A lone tryptophan, set in a loop just beyond a β-strand, marked the binding site on the target, a DUF7336 domain-containing protein from Gammaproteobacteria.

Target sequence: MQKVYYLHHTRDKGTEYEDDKKIGTFGSYQLAEDAINRIKDKPGFIDYPNDFYIDEYIIDKDYWTDGFSD

Starting minibinder, 87 residues: SNNTYYLLVINIGGGVIAIIFLHKDKYHWAVIPPKGNIVDKGSADTKEEAKKLAKEAAKNAPKGKLTTQEVIELALDALIKMFKALQ

Structure prediction before any mutation:
């Protein structure tokens, strides 16, 4: 199983003016936090420091034998 | 804050992937070729039925090559699209 962390920033959540921005995906929670720290003081983010979200996706991989050569 | 989502990603071959996830007691599935657009989707009452439907739907999907990283990115992009459609 693999974990992937989806970092996004959502202004005005739950309102008609909701604005969600995908920032990136990361292999660890710490990498996503590092990305927040790099951008939190930039325009668009500096006035909304509590609107960063890190969602965890647990990815289970499966492989079918529908054949392809290596 | 602490949202955790489970996603089954199936490498069908030829760069075609399927995703399967549980939402409101249904197993939703989608087929994603290398371009990343969803070419077929549906739901089923069981994970195994969803796998079977996705495999059948994938037979005619366009082929290509993907890296492991591209597979993960396409799977997440498709999942987010399906979550938005299920709102």
């Amino acid at each position: 199983m693999q974990k992937v962390y989806y970092l996004h920033h959502t202004r005005d959540k739950g309102t008609e003016y909701e604005d969600d921005k995908k920032i990136g995906t990361f292999g660890s929670y710490q990498l996503a936090e590092d990305a927040i720290n790099r951008i939190k003081d930039k325009p668009g983010f500096i006035d909304y420091p509590n609107d960063f979200y890190i969602d965890e996706y647990i990815i289970d991989k499966d492989y079918w034998t529908d054949g392809f050569s290596d | 804050s602490n949202n955790t989502y489970y996603l089954l990603v199936i490498n069908i071959g030829g760069g075609v992937i399927a995703i399967i996830f549980l939402h409101k007691d249904k197993y939703h599935w989608a087929v994603i070729p290398p371009k990343g657009n969803i070419v077929d989707k549906g739901s089923a009452d069981t994970k195994e039925e969803a796998k079977k439907l996705a495999k059948e739907a994938a037979k005619n999907a366009p082929k290509g090559k993907l890296t492991t990283q591209e597979v993960i990115e396409l799977a997440l992009d498709a999942l987010i699209k399906m979550f938005k459609a299920l709102q």

The binder's first strand paired with the target from Glu56 to that tryptophan, Trp64, while its second helix lay across the target's sheet. All structures and outcomes were computed rather than measured, with each replacement judged by how a model rated the predicted interface. Every mutant was made from, and compared with, the best binder so far, called the parent.

The first mutant was T4I/G14I/F83V. Binder Thr4 had hydrogen-bonded to target Glu56, Gly14 had no stable partner, and Phe83 had grazed target Tyr57. The combination was predicted to be harmless, and the parent stayed. Ile4 kept its packing without the hydrogen bond and Ile14 reached target Phe68, so small losses and gains may have cancelled.

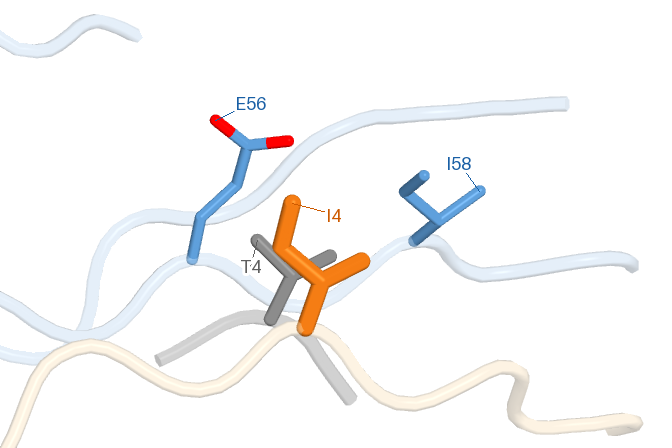
T4I beside target Glu56 and Ile58, with the old side chain gray, the new one orange and the target's residues blue. The close-ups each come from a single predicted structure, whose polar contacts are dashed; the discussion ignores those that don't recur across predictions.

L79F changed a second-helix leucine that rested on target Tyr57. Predicted affinity was far higher, and this mutant became the parent. Phe79 met the same tyrosine, probably offering it a broader, flatter surface. Elsewhere, binder Ile10 and Ile72 gained contact with target Asp62 and Val4, respectively.

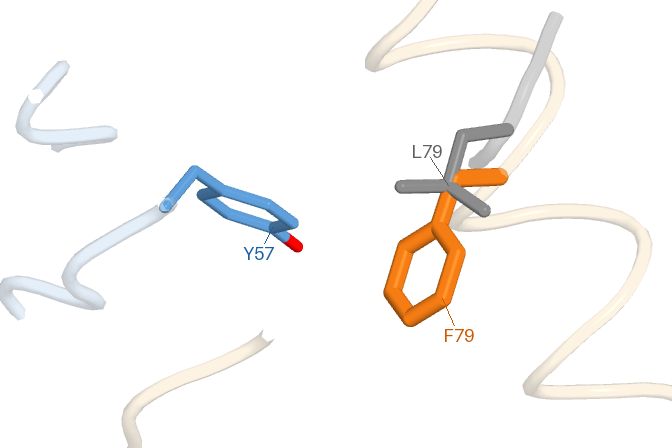
L79F beside target Tyr57.

T68E replaced a helical threonine that only brushed target Lys61. By the model, binding was about as likely as before, and the parent was kept. Glu68 formed a salt bridge with that lysine, but such pairs often repay little more than the cost of shedding water.

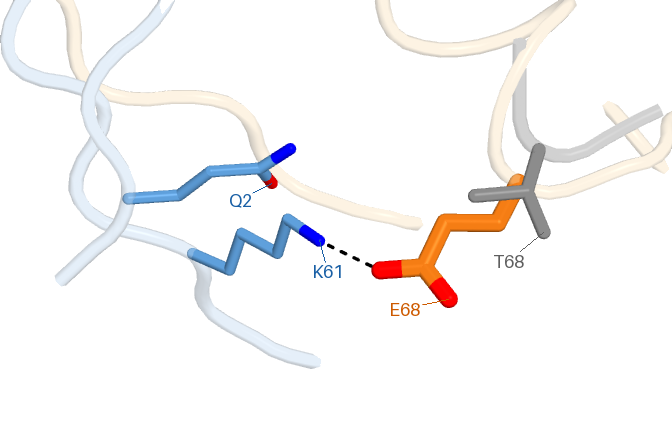
T68E with target Gln2 and Lys61.

V9N altered a strand valine that lay against target Ile59 and shared backbone hydrogen bonds with target Asp60 and Asp62. It was predicted to be severely damaging. Asn9 lost both packing and pairing, suggesting that the hydrophobic, strand-favoring valine had held the backbone in place.

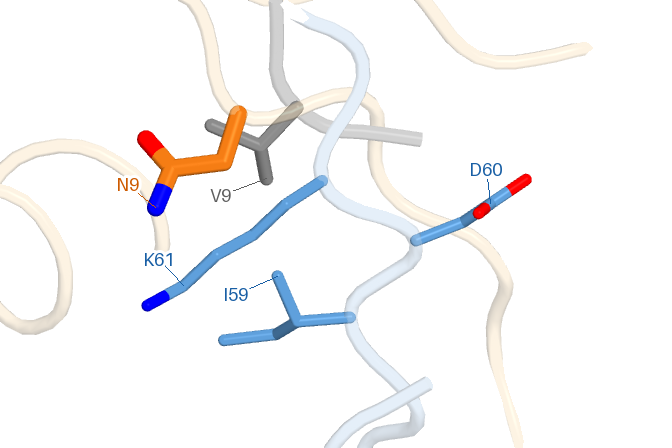
V9N with target Ile59, Asp60 and Lys61.

In Y5H/E73F, the old tyrosine had covered target Asp55 and Tyr57, and the glutamate had made a salt bridge to target Lys22 and a hydrogen bond to target Thr25. The mutant was much less likely to bind, by the model. His5 no longer reached Asp55, and Phe73 found no lasting partner. Either loss could have been responsible.

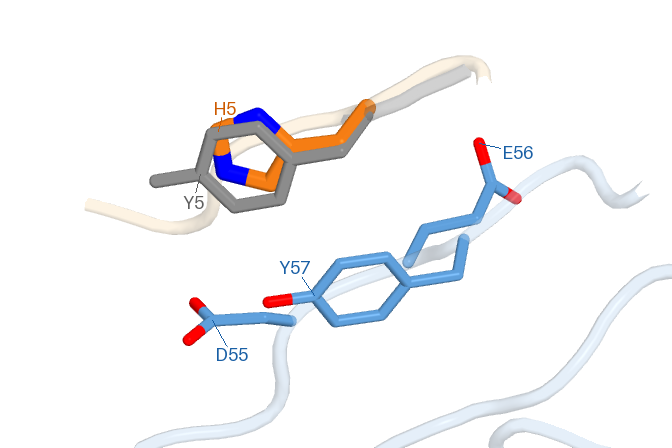
Y5H with target Asp55, Glu56 and Tyr57.

Y6M/K55V/E73T changed binder residues that had touched, in turn, the target's Ile58, its Trp64, and its Lys22 and Thr25. Predicted affinity was far lower. Met6 stayed on Ile58, but Val55 and Thr73 lost their partners, and binder Asn11 came unpaired from the target loop. This second setback involving Glu73 suggested that it mattered, without isolating it.

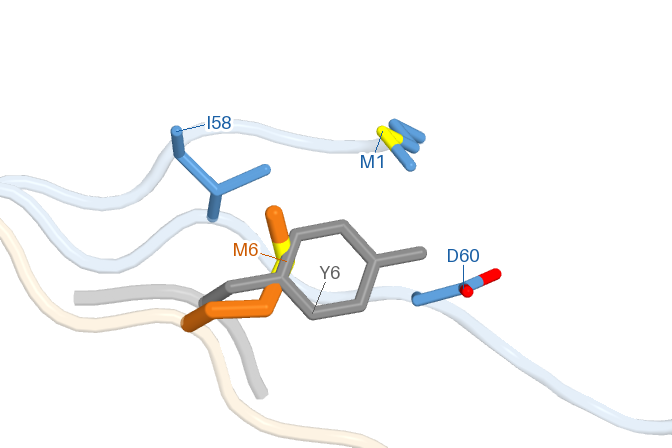
Y6M with target Met1, Ile58 and Asp60.

L7I/Q69E replaced a leucine whose backbone paired with target Ile58 and Asp60, and a glutamine that skimmed target Thr25. The pair was predicted to be tolerated but was not adopted. Ile7 preserved the pairing and touched target Tyr57, while Glu69 stayed free. Isoleucine suits strands, which may explain the easy exchange.

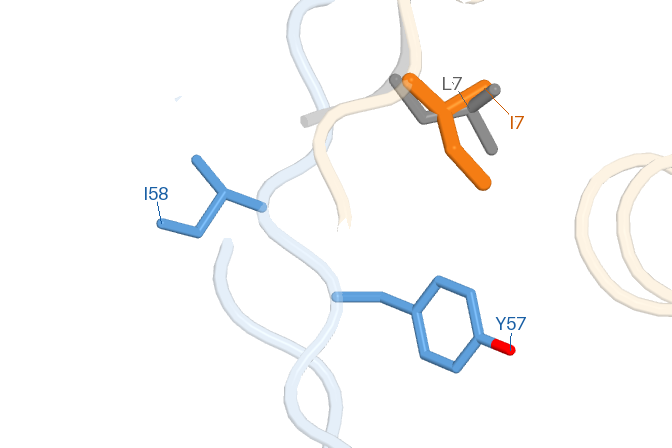
L7I beside target Tyr57 and Ile58.

Before L8N/K55Q, binder Leu8 had leaned on target Asp60, and Lys55 on target Trp64. Predicted affinity hardly moved, leaving the parent in place. Asn8 hydrogen-bonded to the aspartate and Gln55 still met the tryptophan, a contact that apparently needed no positive charge.

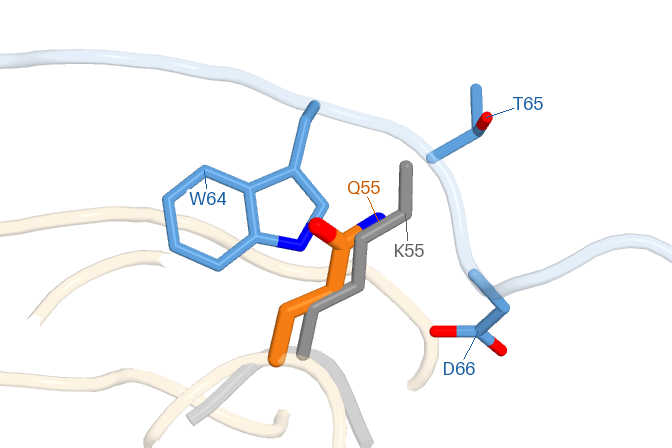
K55Q with target Trp64, Thr65 and Asp66.

Y5M, made alone, removed the binder ring lying over target Asp55 and Tyr57. This was predicted to be very harmful. Met5 retained the backbone pairing and the Tyr57 contact but missed Asp55, as histidine had. A flexible chain was probably a poor substitute for a broad, rigid ring.

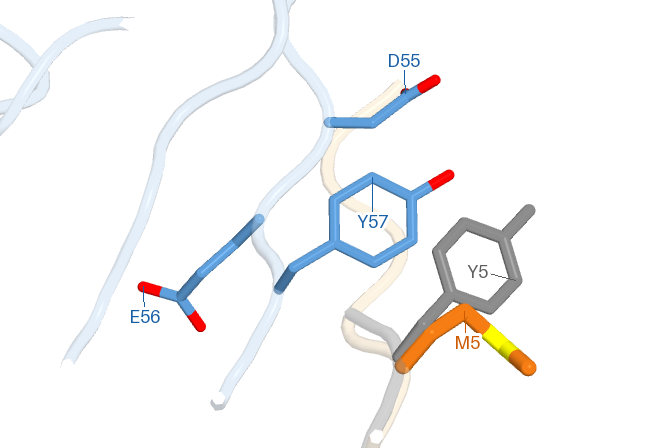
Y5M with target Asp55, Glu56 and Tyr57.

L8T/I10M changed the leucine beside target Asp60 and an isoleucine touching target Asp62 and Trp64. Together they were predicted to be helpful, and both entered the parent. Thr8 hydrogen-bonded to Asp60, Met10 lay against target Asp62 and Tyr63, and binder Asn11 shifted its backbone pairing to Tyr63. Threonine, both polar and strand-favoring, plausibly suited this acidic patch, though neither replacement was tested alone.

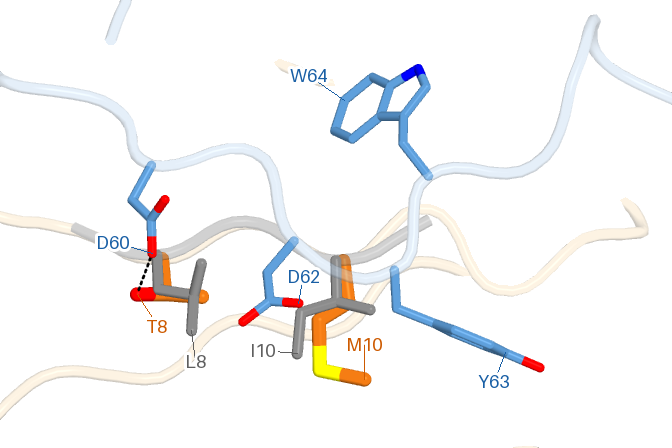
I10M and L8T with target Asp60, Asp62, Tyr63 and Trp64.

Y5F/T68E revisited the tyrosine over target Asp55 and Tyr57, along with a threonine now touching target Phe68. The model predicted the pair to be harmless, and the parent stood. Glu68 again bridged to target Lys61, while Phe5 reproduced the tyrosine's contacts, implying that the ring mattered more than its hydroxyl.

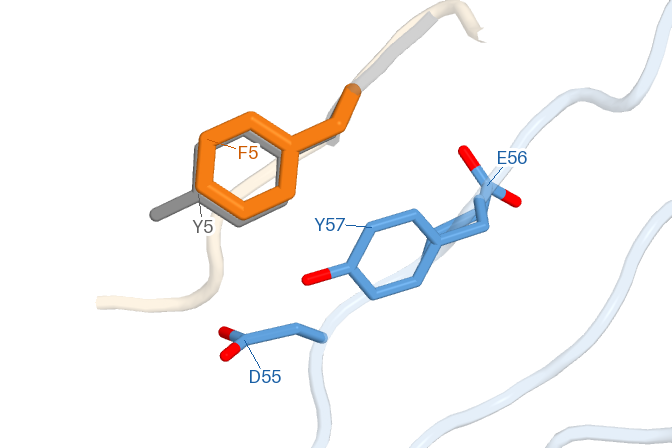
Y5F with target Asp55, Glu56 and Tyr57.

G15H/I80M replaced a loop glycine with no regular partner and a helical isoleucine resting on target Tyr6. Predicted affinity was lower. His15 remained free and Met80 met the same tyrosine, so the local contacts offered no explanation. Farther away, binder Asn11 lost its backbone pairing, and Lys47 its salt bridge to target Asp62.

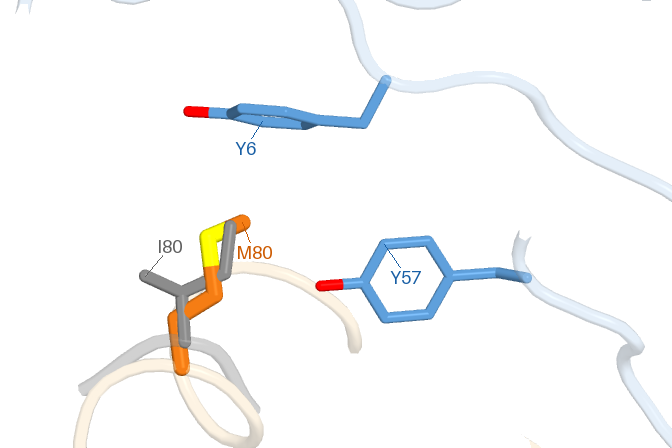
I80M beside target Tyr6 and Tyr57.

In N2Y/L76I/I80R, binder Asn2 had grazed target Ile54, Leu76 had touched target Tyr57, and Ile80 target Tyr6. The set was predicted to be advantageous and was carried forward whole. Tyr2 settled against target Tyr29 and Glu56, and Ile76 among target Val4, Tyr6, Tyr57 and Ile59. Arg80 hydrogen-bonded to target Tyr6, His8 and Tyr57 and formed salt bridges with target Asp20 and Asp55. Its long chain and charged tip seemed well matched to rings bordered by acids, but any of the three could have contributed.

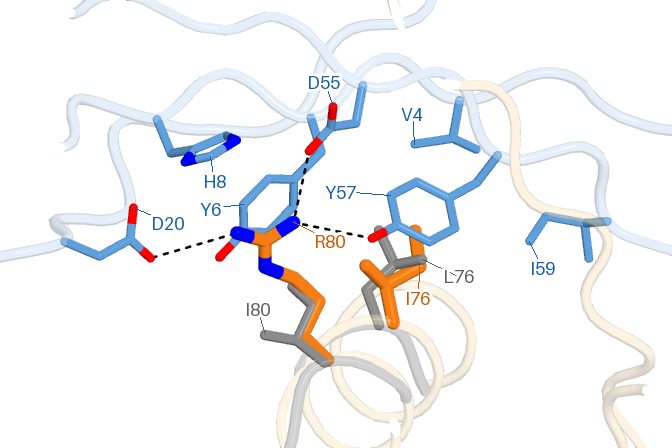
I80R and L76I with target Val4, Tyr6, His8, Asp20, Asp55, Tyr57 and Ile59.

Y5V/N11M/R80P exchanged the ring over target Asp55 and Tyr57, an asparagine now engaging target Trp64 and Thr65, and the arginine with its polar network. By the model, this mutant was less likely to bind. Val5 missed Asp55, Met11 moved to target Tyr63, and Pro80 scarcely reached Tyr57. Proline may also have strained the helix.

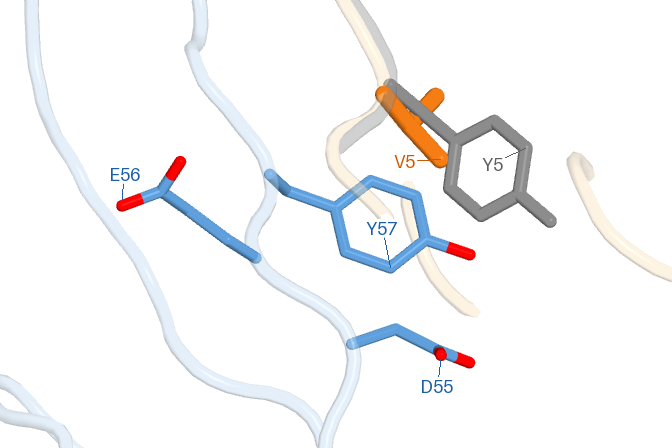
Y5V with target Asp55, Glu56 and Tyr57.

V9E/R80I changed the valine against target Ile59 and Trp64 and the arginine bridging target Asp20 and Asp55. The result was predicted to be harmful. Glu9 kept its backbone pairing but traded its hydrophobic partners for target Lys61, and Ile80 touched only target Tyr6. Lost packing and lost salt bridges were both plausible causes.

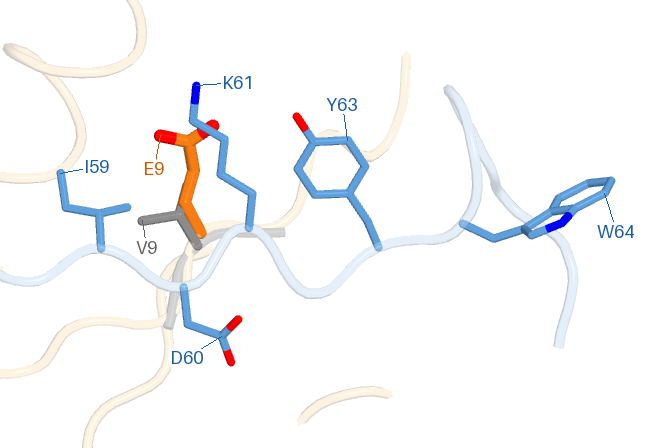
V9E with target Ile59, Asp60, Lys61, Tyr63 and Trp64.

V9N/M10K replaced that same valine and the neighboring methionine, which lay on target Asp62 and Tyr63. Predicted affinity fell steeply. Asn9 again lost its backbone pairing, while Lys10 moved to target Trp64. Given its earlier effect alone, V9N probably accounted for much of the drop.

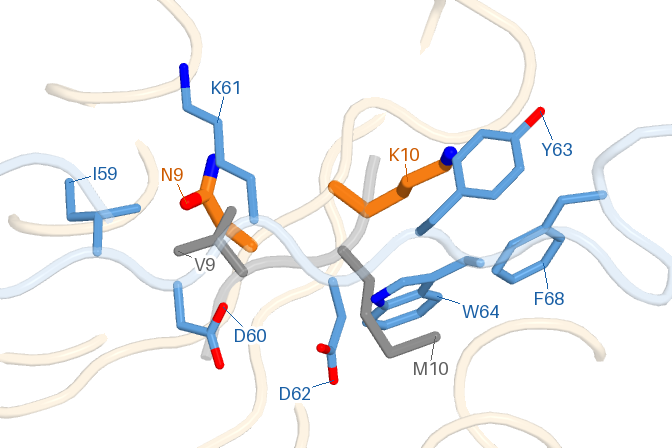
V9N and M10K with target Ile59 through Trp64, and Phe68.

M10I/V71A altered the methionine on target Asp62 and Tyr63 and a helical valine touching target Trp64. These replacements were predicted to be tolerated, and the parent was unchanged. Ile10 met Asp62 and Trp64, while Ala71 lost contact. Neither original side chain appeared essential here.

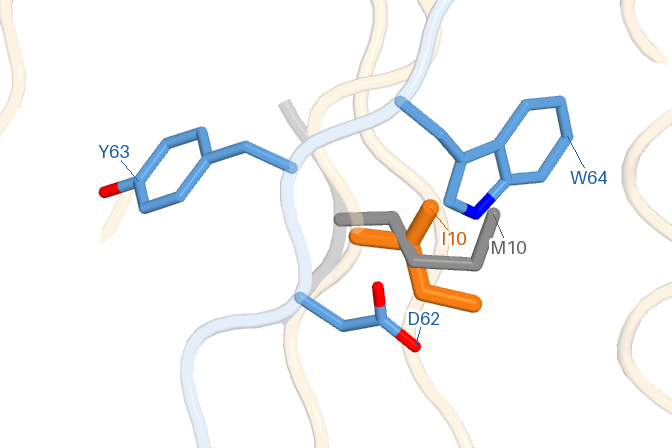
M10I with target Asp62, Tyr63 and Trp64.

M10I/I76W paired the same methionine replacement with a change to the isoleucine seated among target Val4, Tyr6, Tyr57 and Ile59. Binding became far less likely, by the model. Trp76 reached target Lys22 but left Val4 and Ile59, and binder Glu73 lost its hydrogen bond to target Thr25. Since M10I had been tolerated in the previous mutant, the tryptophan's bulk was the likelier cause.

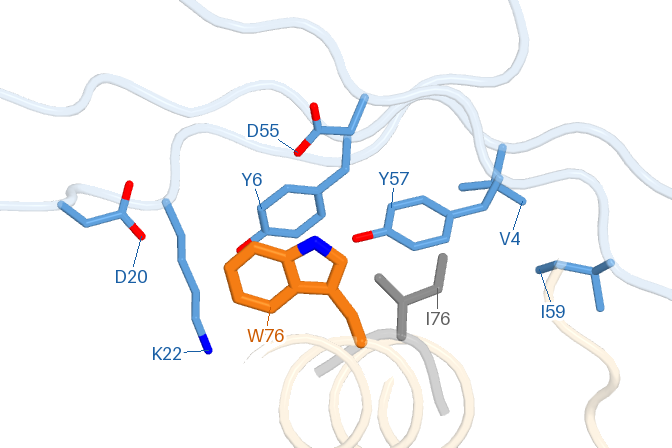
I76W with target Val4, Tyr6, Asp20, Lys22, Asp55, Tyr57 and Ile59.

In N3K/Y5I/M10H, binder Asn3 had paired through its backbone with target Glu56, Tyr5 had covered target Asp55 and Tyr57, and Met10 target Asp62 and Tyr63. The mutant was predicted to be damaging. Lys3 and Ile5 kept the same partners, His10 hydrogen-bonded to the Asp62 backbone, and binder Val9 and Asn11 lost contact with target Trp64. The rearrangement at the loop or the missing ring may have been to blame, but the contacts did not settle which.

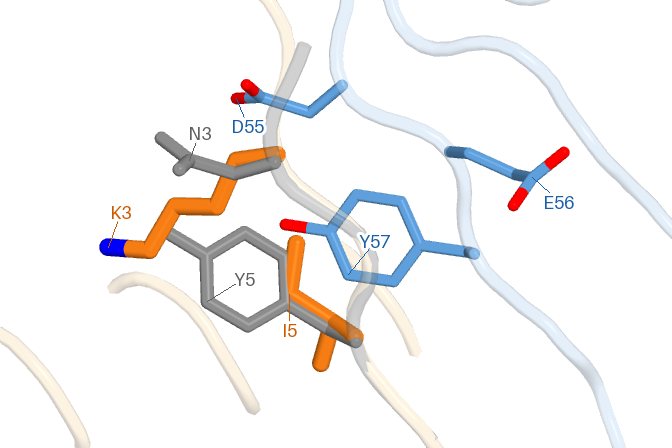
Y5I and N3K with target Asp55, Glu56 and Tyr57.

The best design overall carried N2Y/L8T/I10M/L76I/L79F/I80R. Its interface was modelled with confidence, and its predicted affinity was far higher than that of the start.

Final sequence: SYNTYYLTVMNIGGGVIAIIFLHKDKYHWAVIPPKGNIVDKGSADTKEEAKKLAKEAAKNAPKGKLTTQEVIELAIDAFRKMFKALQ

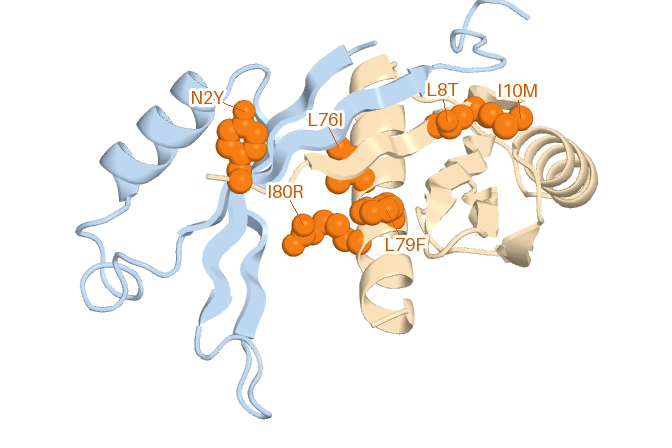
The whole final complex, with the target pale blue, the binder pale orange and the side chains that differ from the start as orange spheres.

For this target, the predictions favored a binder strand paired along target Glu56 to Thr65. That strand did best with tyrosine or phenylalanine at position 5, over target Asp55 and Tyr57, and valine at 9, against target Ile59. Threonine at 8 and methionine at 10 were favored as a pair, although position 10 also accepted isoleucine.

On the binder's helix, the clearest preference was phenylalanine at 79, against target Tyr57. A compact hydrophobic residue at 76 and arginine at 80, reaching target Asp20 and Asp55, were favored as a group with a loop tyrosine at 2. Glutamate at 73, facing target Lys22, seemed worth keeping, whereas an added salt bridge from 68 brought no predicted gain. The predictions argued most directly against asparagine at 9 and methionine at 5 and, from combined replacements, against a bulky ring at 76 or the loss of the charges at 73 and 80.